# Side-chain changes in a minibinder against a pentapeptide repeat protein

The target is a pentapeptide repeat-containing protein from Cyanobacteriota.

Target sequence: MAIALLIGTILGWSMPAYAQAAKYAPPPSYSNAELRKHDFLGQELRSAEFSNANLDQANFTGANVRGGVFSASVLTDAILHGADLSNAMLDQVKFKGADLSDAVLTETILLRSTFQDVNITGADFTDAILDGAQVKELCKIADGVNPTTGVETRYSLGCRD

Starting binder sequence: MYFKLPVSEEDQEVFDEVVEYFREWGFEVEVEGDSINIYDPDSPEPTEEDERKDRILFRYFVRLFELEKKQR

Predicted complex (target, then binder):
């Protein structure tokens, strides 16, 4: 059951009624959007929905996208440097050329995503859901330590030394 | 893990689609009563790390089910 945000329900305030509006404060939705080169620098985008979006070259530097939904989106050449993507759905994403350096990717799902020419230096993949082939590929280029979590990228992926 | 079974034909169709996504991802989904079990068939016994990932997978099952329902 979704938490009902019934703030103001009892008080009879003229603001959005406690019984309906507060119950479903929806996250931002950009599903199916054309957002090439869009600037999300440093934005607060928790739980934002980007399913099937074209985010080619979009800038998420330092953005808070915890719990975001990126399923089947295109992030070719996107800048995700230092972004917080914890708990994001990142399945079926094309990351070709993306900058994921210093990103926090803890507890994400990344199945069926591709990582050609990505920068993952300092990214934290702790508890991310990846298949064995994806881990093997990423471990070839894994390096660095995440400045926010203090976790080594290689350790976060379970790379063998 | 507890998952209330769908009570409508529409919800059942969504449930079946979500199960198929997980099977395409290489997982098995077993349903017994109001409980589902999502697991990697190539990993015969759970470890503590496997149990953590199983809980994460279940969370994604629920999230995907709710998101797919919203799109209908």
């Amino acid at each position: 059951m979704a938490i009902a945000l019934l703030i103001g329900t009892i008080l009879g305030w003229s603001m959005p009624a406690y019984a309906q509006a507060a119950k479903y404060a929806p996250p931002p939705s950009y599903s199916n959007a054309e957002l090439r080169k869009h600037d999300f620098l440093g934005q607060e985008l928790r739980s934002a929905e980007f399913s099937n979006a074209n985010l080619d070259q979009a800038n998420f530097t330092g953005a808070n996208v915890r719990g975001g939904v990126f399923s089947a989106s295109v992030l070719t050449d996107a800048i995700l440097h230092g972004a917080d993507l914890s708990n994001a759905m990142l399945d079926q994403v094309k990351f070709k050329g993306a900058d994921l350096s210093d990103a926090v990717l803890t507890e994400t799902i990344l199945l069926r995503s591709t990582f050609q020419d990505v920068n993952i230096t300092g990214a934290d993949f702790t508890d991310a859901i990846l298949d064995g082939a994806q881990v093997k590929e990423l471990c070839k280029i894994a390096d660095g330590v995440n400045p926010t979590t203090g976790v080594e990228t290689r350790y976060s992926l379970g790379c063998r030394d | 893990m507890y998952f209330k079974l769908p009570v409508s034909e529409e919800d059942q169709e969504v449930f079946d689609e979500v199960v198929e996504y997980f099977r395409e991802w290489g997982f098995e989904v077993e349903v017994e009563g109001d409980s589902i079990n999502i697991y990697d068939p190539d990993s015969p016994e759970p470890t503590e790390e496997d149990e953590r990932k199983d809980r994460i997978l279940f969370r994604y099952f629920v999230r995907l089910f709710e998101l797919e329902k919203k799109q209908r």

Every structure and every change in binding described here is a prediction, not a measurement.

## The middle of the binder's second helix

The first candidate puts tryptophan in place of Glu24 and glutamine in place of Tyr60, and is computed to be strongly unfavorable. In the starting binder, Tyr60 hydrogen-bonds to the target backbone at Asn87, Ala88 and Glu107 and lies against target Ala88, Met89, Thr108 and Ile109. Binder Glu24 only grazes target Arg112. The candidate cannot be placed reliably on the target; losing the ring is a plausible cause, though the tryptophan may contribute.

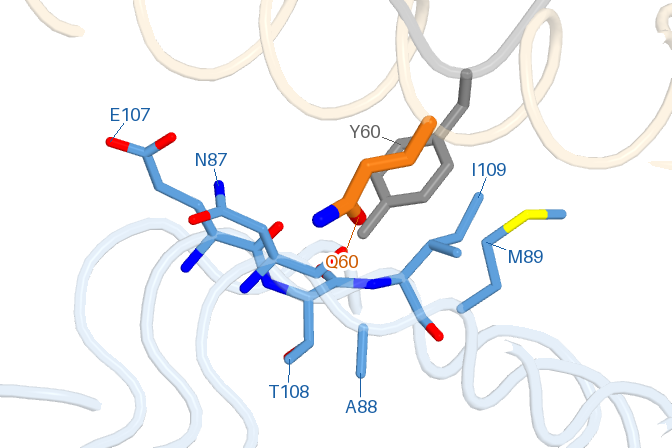
Glutamine (orange) in place of Tyr60 (gray), overlaid on the earlier pose, with target Asn87, Ala88, Met89, Glu107, Thr108 and Ile109 in blue. Only one of the repeated predictions is pictured each time, with dashes for its possible hydrogen bonds; the discussion ignores those that don't recur across predictions.

Lysine in place of Arg59, again made in the starting binder, is computed to be highly unfavorable. The arginine forms a salt bridge with target Glu107, and with lysine no dependable binding position emerges. Since both are positively charged, arginine's longer reach or its broader hydrogen-bonding group may be what matters.

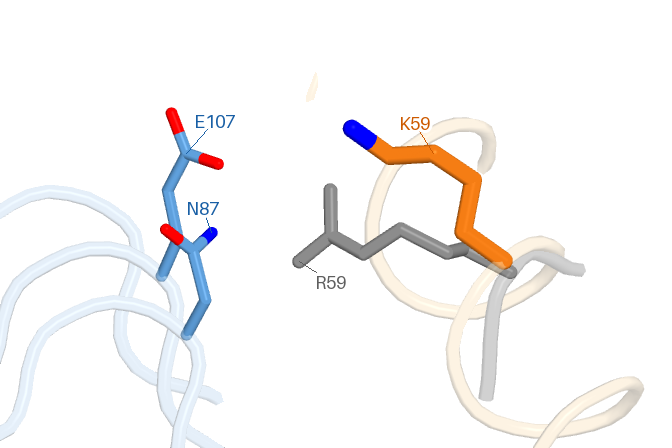
Lysine in place of Arg59, beside target Asn87 and Glu107.

Alanine in place of Pro44, together with histidine in place of Tyr60, is computed to be favorable. Position 44, in a binder loop, makes no lasting target contact with either residue. The histidine keeps the hydrogen bond to the backbone of target Glu107, gives up those to Asn87 and Ala88, and rests against Asn87, Thr108 and Ile109. A smaller polar ring may suit this site, although the two changes are not separated. This candidate becomes the parent sequence, on which further changes are made.

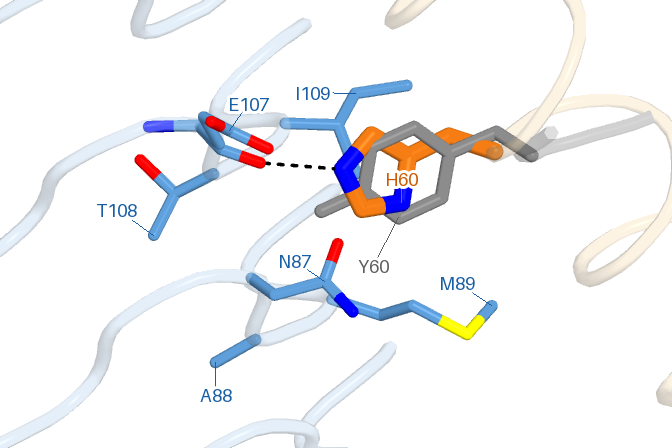
Histidine in place of Tyr60, among target Asn87, Ala88, Met89, Glu107, Thr108 and Ile109.

With leucine in place of Phe61, the result is computed to be strongly unfavorable. The phenylalanine leans on target Ile109, whereas leucine finds no consistent contact. The binder also shifts, and its Leu57 leaves target Ile129, suggesting that the larger ring helps seat the helix.

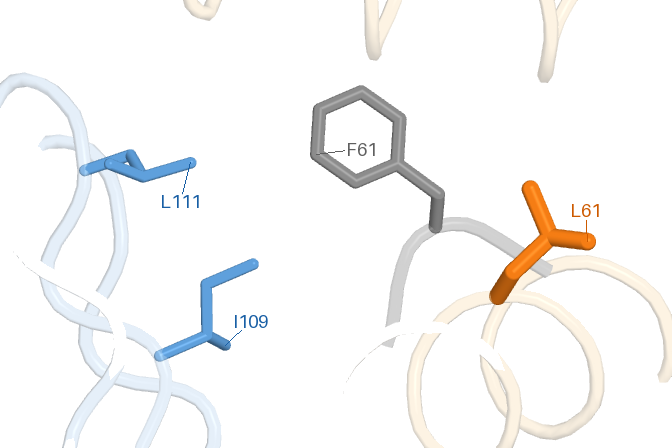
Leucine in place of Phe61, near target Ile109 and Leu111.

The next candidate has alanine in place of His60 and tyrosine in place of Leu67. It is computed to be very unfavorable, and its placement on the target is uncertain. Alanine removes the ring that hydrogen-bonds to the backbone of target Glu107, while tyrosine adds bulk where leucine meets target Ser51 and Val69. Either could be responsible.

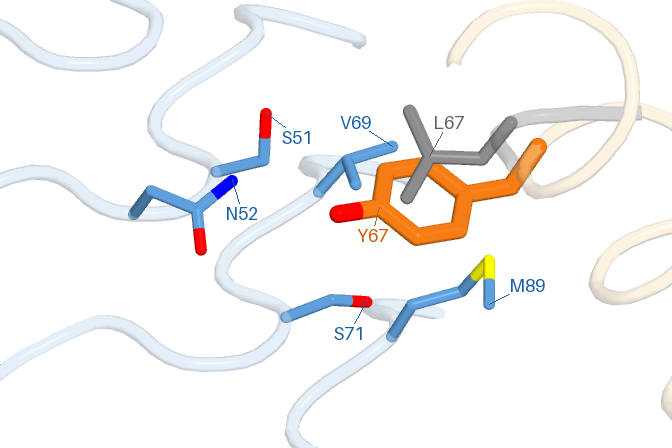
Tyrosine in place of Leu67, with target Ser51, Asn52, Val69, Ser71 and Met89.

Phenylalanine in place of Leu57 and lysine in place of Arg63 are together computed to be highly unfavorable. In the parent sequence, Leu57 touches target Ile129, while binder Arg63 hydrogen-bonds to the target backbone at Gly67 and Asn87 and lies along Met89. Both changes preserve chemical class but alter shape. With no trustworthy model of the complex, their effects cannot be told apart.

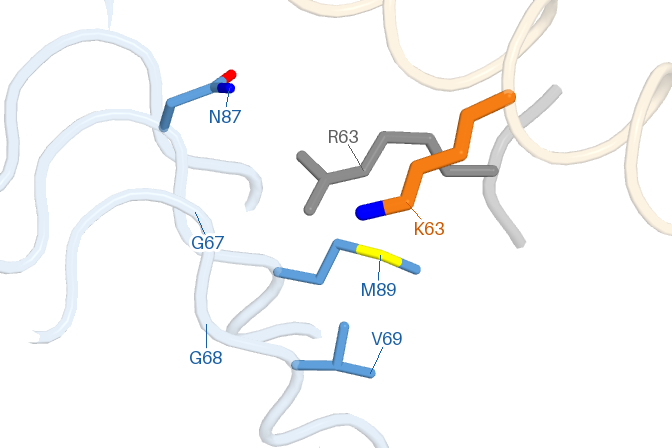
Lysine in place of Arg63, overlaid on the earlier pose, with target Gly67, Gly68, Val69, Asn87 and Met89.

## The binder's first helix and adjoining loop

Leucine in place of Trp25 is computed to be favorable. The tryptophan covers target Gln92, Leu111 and Arg112; the leucine sits against Asp91 and Gln92. The binder moves, bringing its Phe22 onto target Ile109, while its Ile56, His60 and Arg63 lose contact with target Ile129, Thr108 and Met89, respectively. A smaller hydrophobic side chain may let the first helix settle better, though these mixed contacts do not establish that. Leu25 is carried forward.

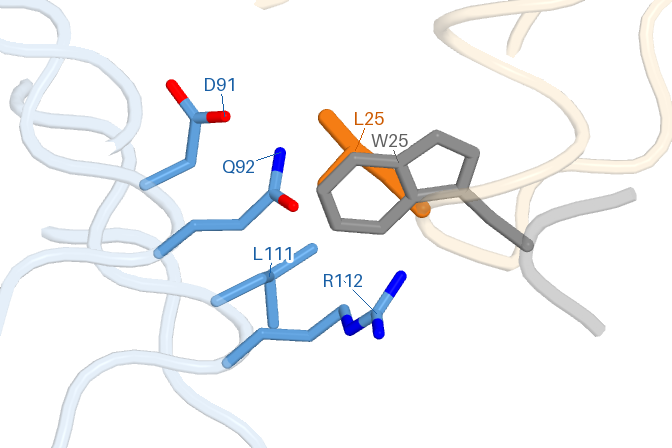
Leucine in place of Trp25, facing target Asp91, Gln92, Leu111 and Arg112.

A candidate with leucine in place of Phe27 and lysine in place of Gln71 is computed to be favorable. Leucine keeps the phenylalanine's contact with target Leu111, and lysine gives up the glutamine's faint touch on target Glu49. The binder shifts again: its Leu25 reaches target Leu111, its Arg52 meets Asp127 and its Ile56 regains Ile129, while its Phe22 leaves Ile109. The benefit may come from this reseating, which cannot be assigned to either change alone. Both enter the parent sequence.

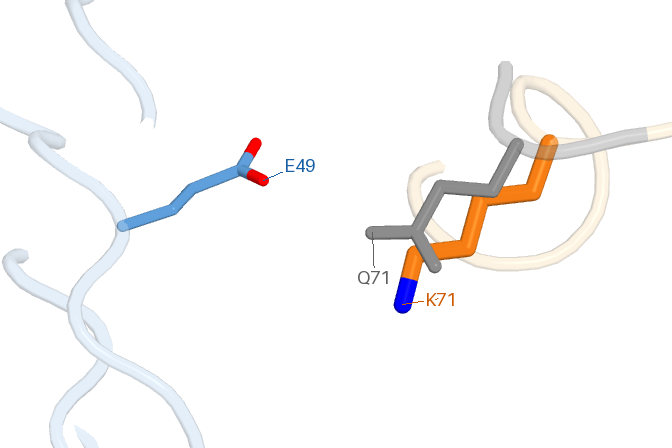
Lysine in place of Gln71, shown with target Glu49.

## Along the second helix and around the interface

Combining lysine in place of Arg59 with proline in place of Arg63 is computed to be strongly unfavorable. Lysine keeps the salt bridge to target Glu107 but lacks arginine's hydrogen bond to target Asn87. Proline loses the backbone hydrogen bond to target Gly67 and tends to disrupt helices. Binder Tyr21 also trades a hydrogen bond to target Gln92 for contact with Met89. Given the earlier result for lysine alone, proline need not be the only cause.

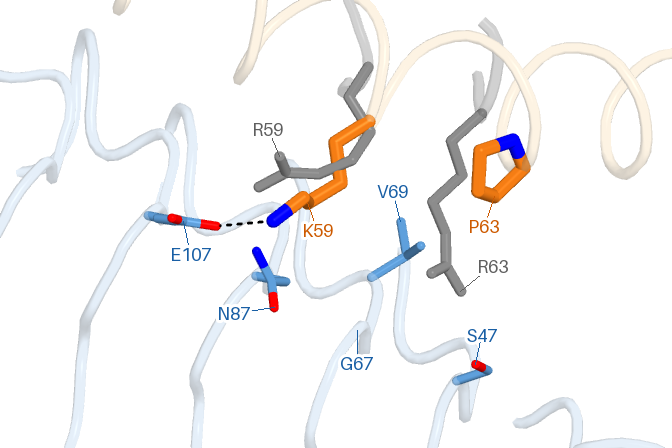
Proline in place of Arg63 and lysine in place of Arg59, with target Ser47, Gly67, Val69, Asn87 and Glu107.

Alanine in place of Ile56 is computed to be neutral, so the parent sequence stays. Isoleucine fits against target Glu107, Asp127 and Ile129, while alanine only brushes Glu107 and Ile129. Binder Arg63 also loses its hydrogen bond to target Gly67. These contacts apparently contribute less than the structure would suggest.

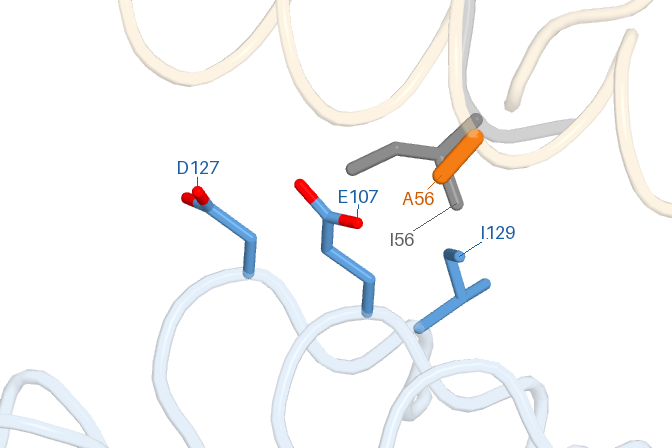
Alanine in place of Ile56, beside target Glu107, Asp127 and Ile129.

Threonine in place of Ile56, paired with glutamine in place of Arg63, is computed to be unfavorable. Threonine still meets target Glu107 and Ile129 but not Asp127. Glutamine keeps the hydrogen bond to the backbone of target Gly67 without resting against it. Because alanine is tolerated at binder position 56, any cost there more likely reflects polarity or a poorer helix former than lost bulk.

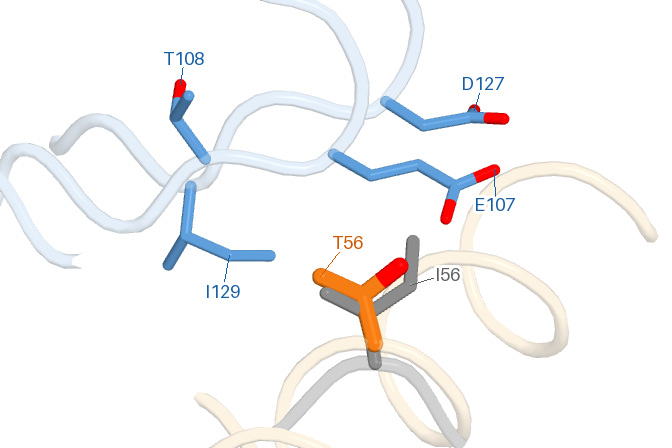
Threonine in place of Ile56, with target Glu107, Thr108, Asp127 and Ile129.

For aspartate in place of Glu32, the effect is computed to be about neutral, and the change is not kept. This position lies on a binder strand, where neither residue holds a contact with the target. Shortening the side chain while keeping its charge probably leaves the interface undisturbed.

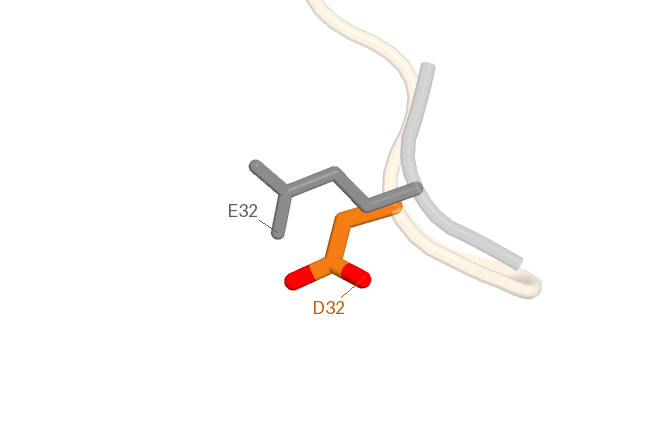
Aspartate in place of Glu32, with no target residue near enough to draw.

Valine in place of Leu27 and threonine in place of His60 give a candidate that is computed to be very unfavorable. Valine scarcely reaches target Leu111. Threonine retains contact with target Met89 and Ile109 but loses Asn87 and the backbone hydrogen bond to Glu107. Binder Ile56 also slips off target Ile129. Both new side chains may be too short for their sites.

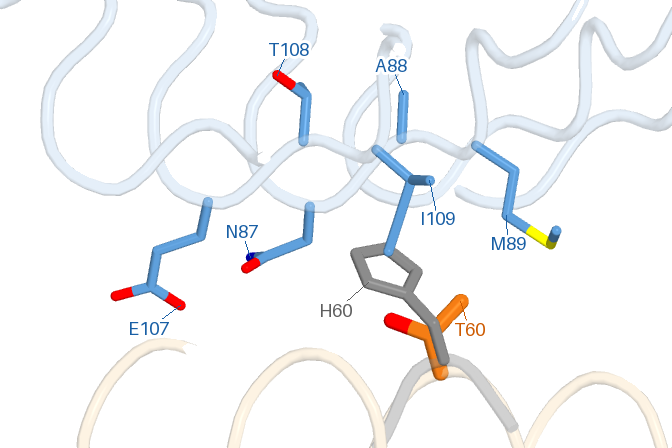
Threonine in place of His60, among target Asn87, Ala88, Met89, Glu107, Thr108 and Ile109.

Valine in place of Leu27, this time with glutamine in place of Ile56, is computed to be strongly unfavorable. No reliable complex is predicted, so the fate of leucine's contact with target Leu111, and isoleucine's with Glu107, Asp127 and Ile129, is unknown. Valine is common to this candidate and the previous one, which makes it a suspect, but it is never tested alone.

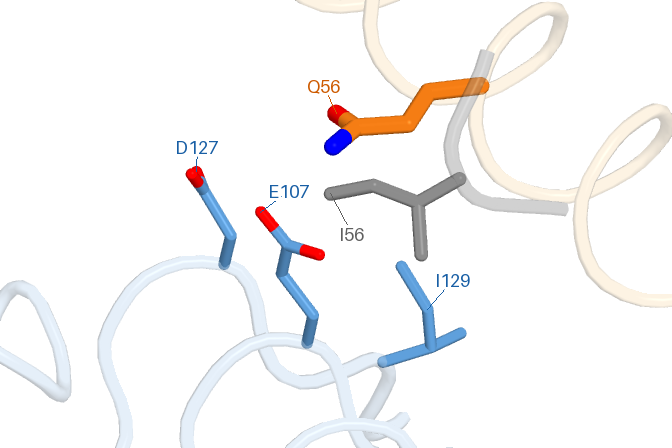
Glutamine in place of Ile56, near target Glu107, Asp127 and Ile129.

On its own, valine in place of Ile56 is computed to be neutral, leaving the parent sequence as it is. Valine holds the contacts with target Glu107 and Ile129 and drops Asp127. As with alanine, a smaller nonpolar side chain seems sufficient here.

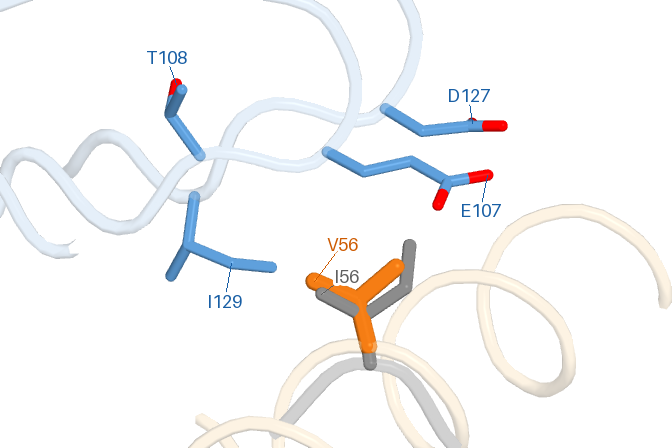
Valine in place of Ile56, with target Glu107, Thr108, Asp127 and Ile129.

Threonine in place of Arg63 with asparagine in place of Leu67 is computed to be roughly neutral and is not carried forward. Threonine loses the hydrogen bond to target Gly67. Asparagine skims target Glu49, where leucine skims both Glu49 and Val69. As the binder shifts, its Leu64 leaves target Met89, its Tyr21 hydrogen-bonds to Ser71 and its Phe22 meets Ile109. These gains may offset the losses, and arginine at position 63 appears dispensable in this setting.

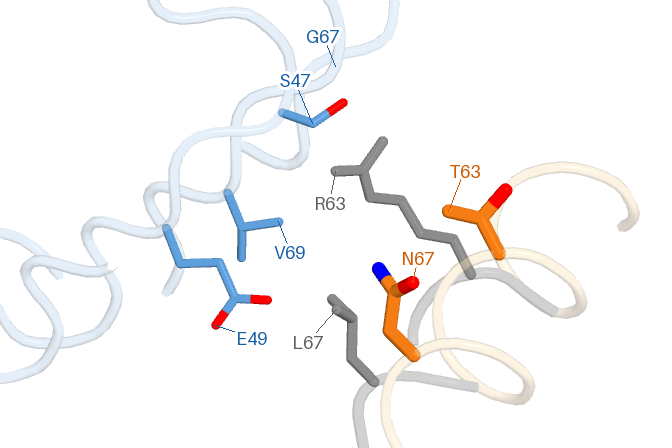
Threonine in place of Arg63 and asparagine in place of Leu67, with target Ser47, Glu49, Gly67 and Val69.

A candidate carrying valine in place of Arg52 and valine in place of Leu64 is computed to be unfavorable. Binder position 52 loses its salt bridge and nearly all contact with target Asp127, while position 64 still touches target Met89. Among other rearrangements, binder Tyr21 gives up packing against target Asp91 and a hydrogen bond to Gln92, and gains one to Ser71. The missing charge pair is a likely cost, though valine's weak preference for helices could matter at either site.

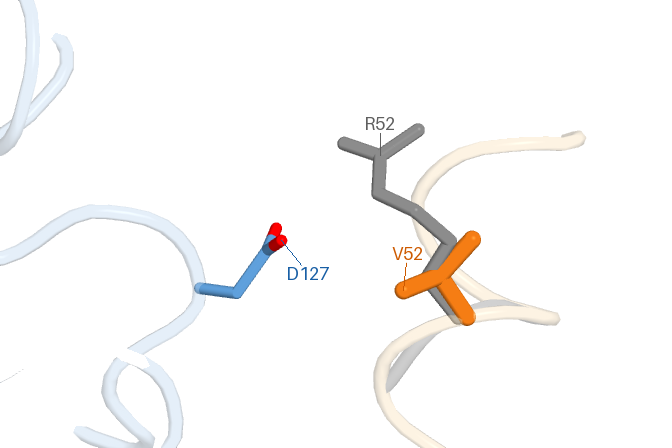
Valine in place of Arg52, beside target Asp127.

Methionine in place of Glu24 and isoleucine in place of Leu64 are computed to be neutral together, and neither is kept. Methionine, like glutamate, only grazes target Arg112, and isoleucine preserves the hydrophobic contact with target Met89. Binder Tyr21 exchanges packing against target Asp91 for a hydrogen bond to Ser71. The new side chains seem to do much the same work as the old.

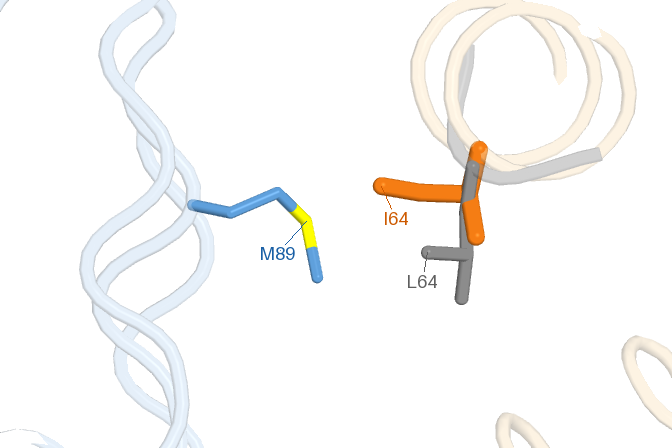
Isoleucine in place of Leu64, next to target Met89.

## The interface as a whole

The best design overall carries Leu25, Leu27, Ala44, His60 and Lys71. Its binding is computed to be far more favorable than that of the starting binder, and its interface is predicted with confidence.

Final sequence: MYFKLPVSEEDQEVFDEVVEYFRELGLEVEVEGDSINIYDPDSAEPTEEDERKDRILFRHFVRLFELEKKKR

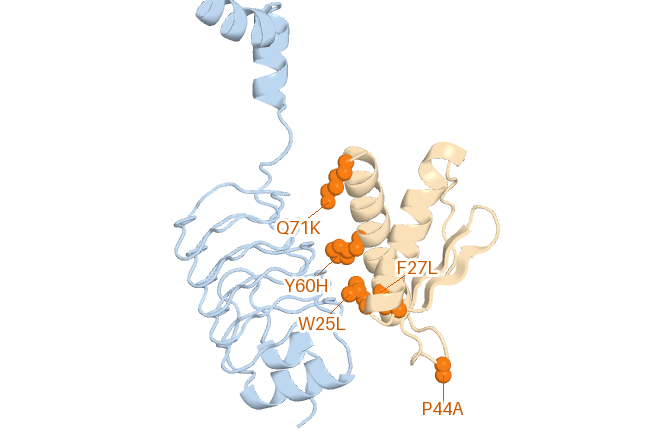
The final complex, with the target in pale blue, the binder in pale orange and the side chains that differ from the start as orange spheres.

The predictions favor a binder whose second helix lies across the target's loops, with its Arg59 paired to target Glu107 and, less certainly, its Arg52 to Asp127. At binder position 60 they point to a ring that can hydrogen-bond to the target backbone, such as histidine, with phenylalanine beside it at 61. Near target Leu111, they favor leucine over tryptophan at binder position 25, and probably leucine at 27. Binder Tyr21 adds hydrogen bonds to target Asp91 and Gln92, although it is never varied.

Binder position 56 accepts smaller nonpolar residues, and 64 accepts leucine or isoleucine against target Met89. The clearest changes to avoid are lysine at 59 and leucine at 61, each computed to be strongly unfavorable alone. On the weaker evidence of paired changes, the predictions also disfavor valine at 27, polar residues at 56, loss of the ring at 60 and proline within the second helix.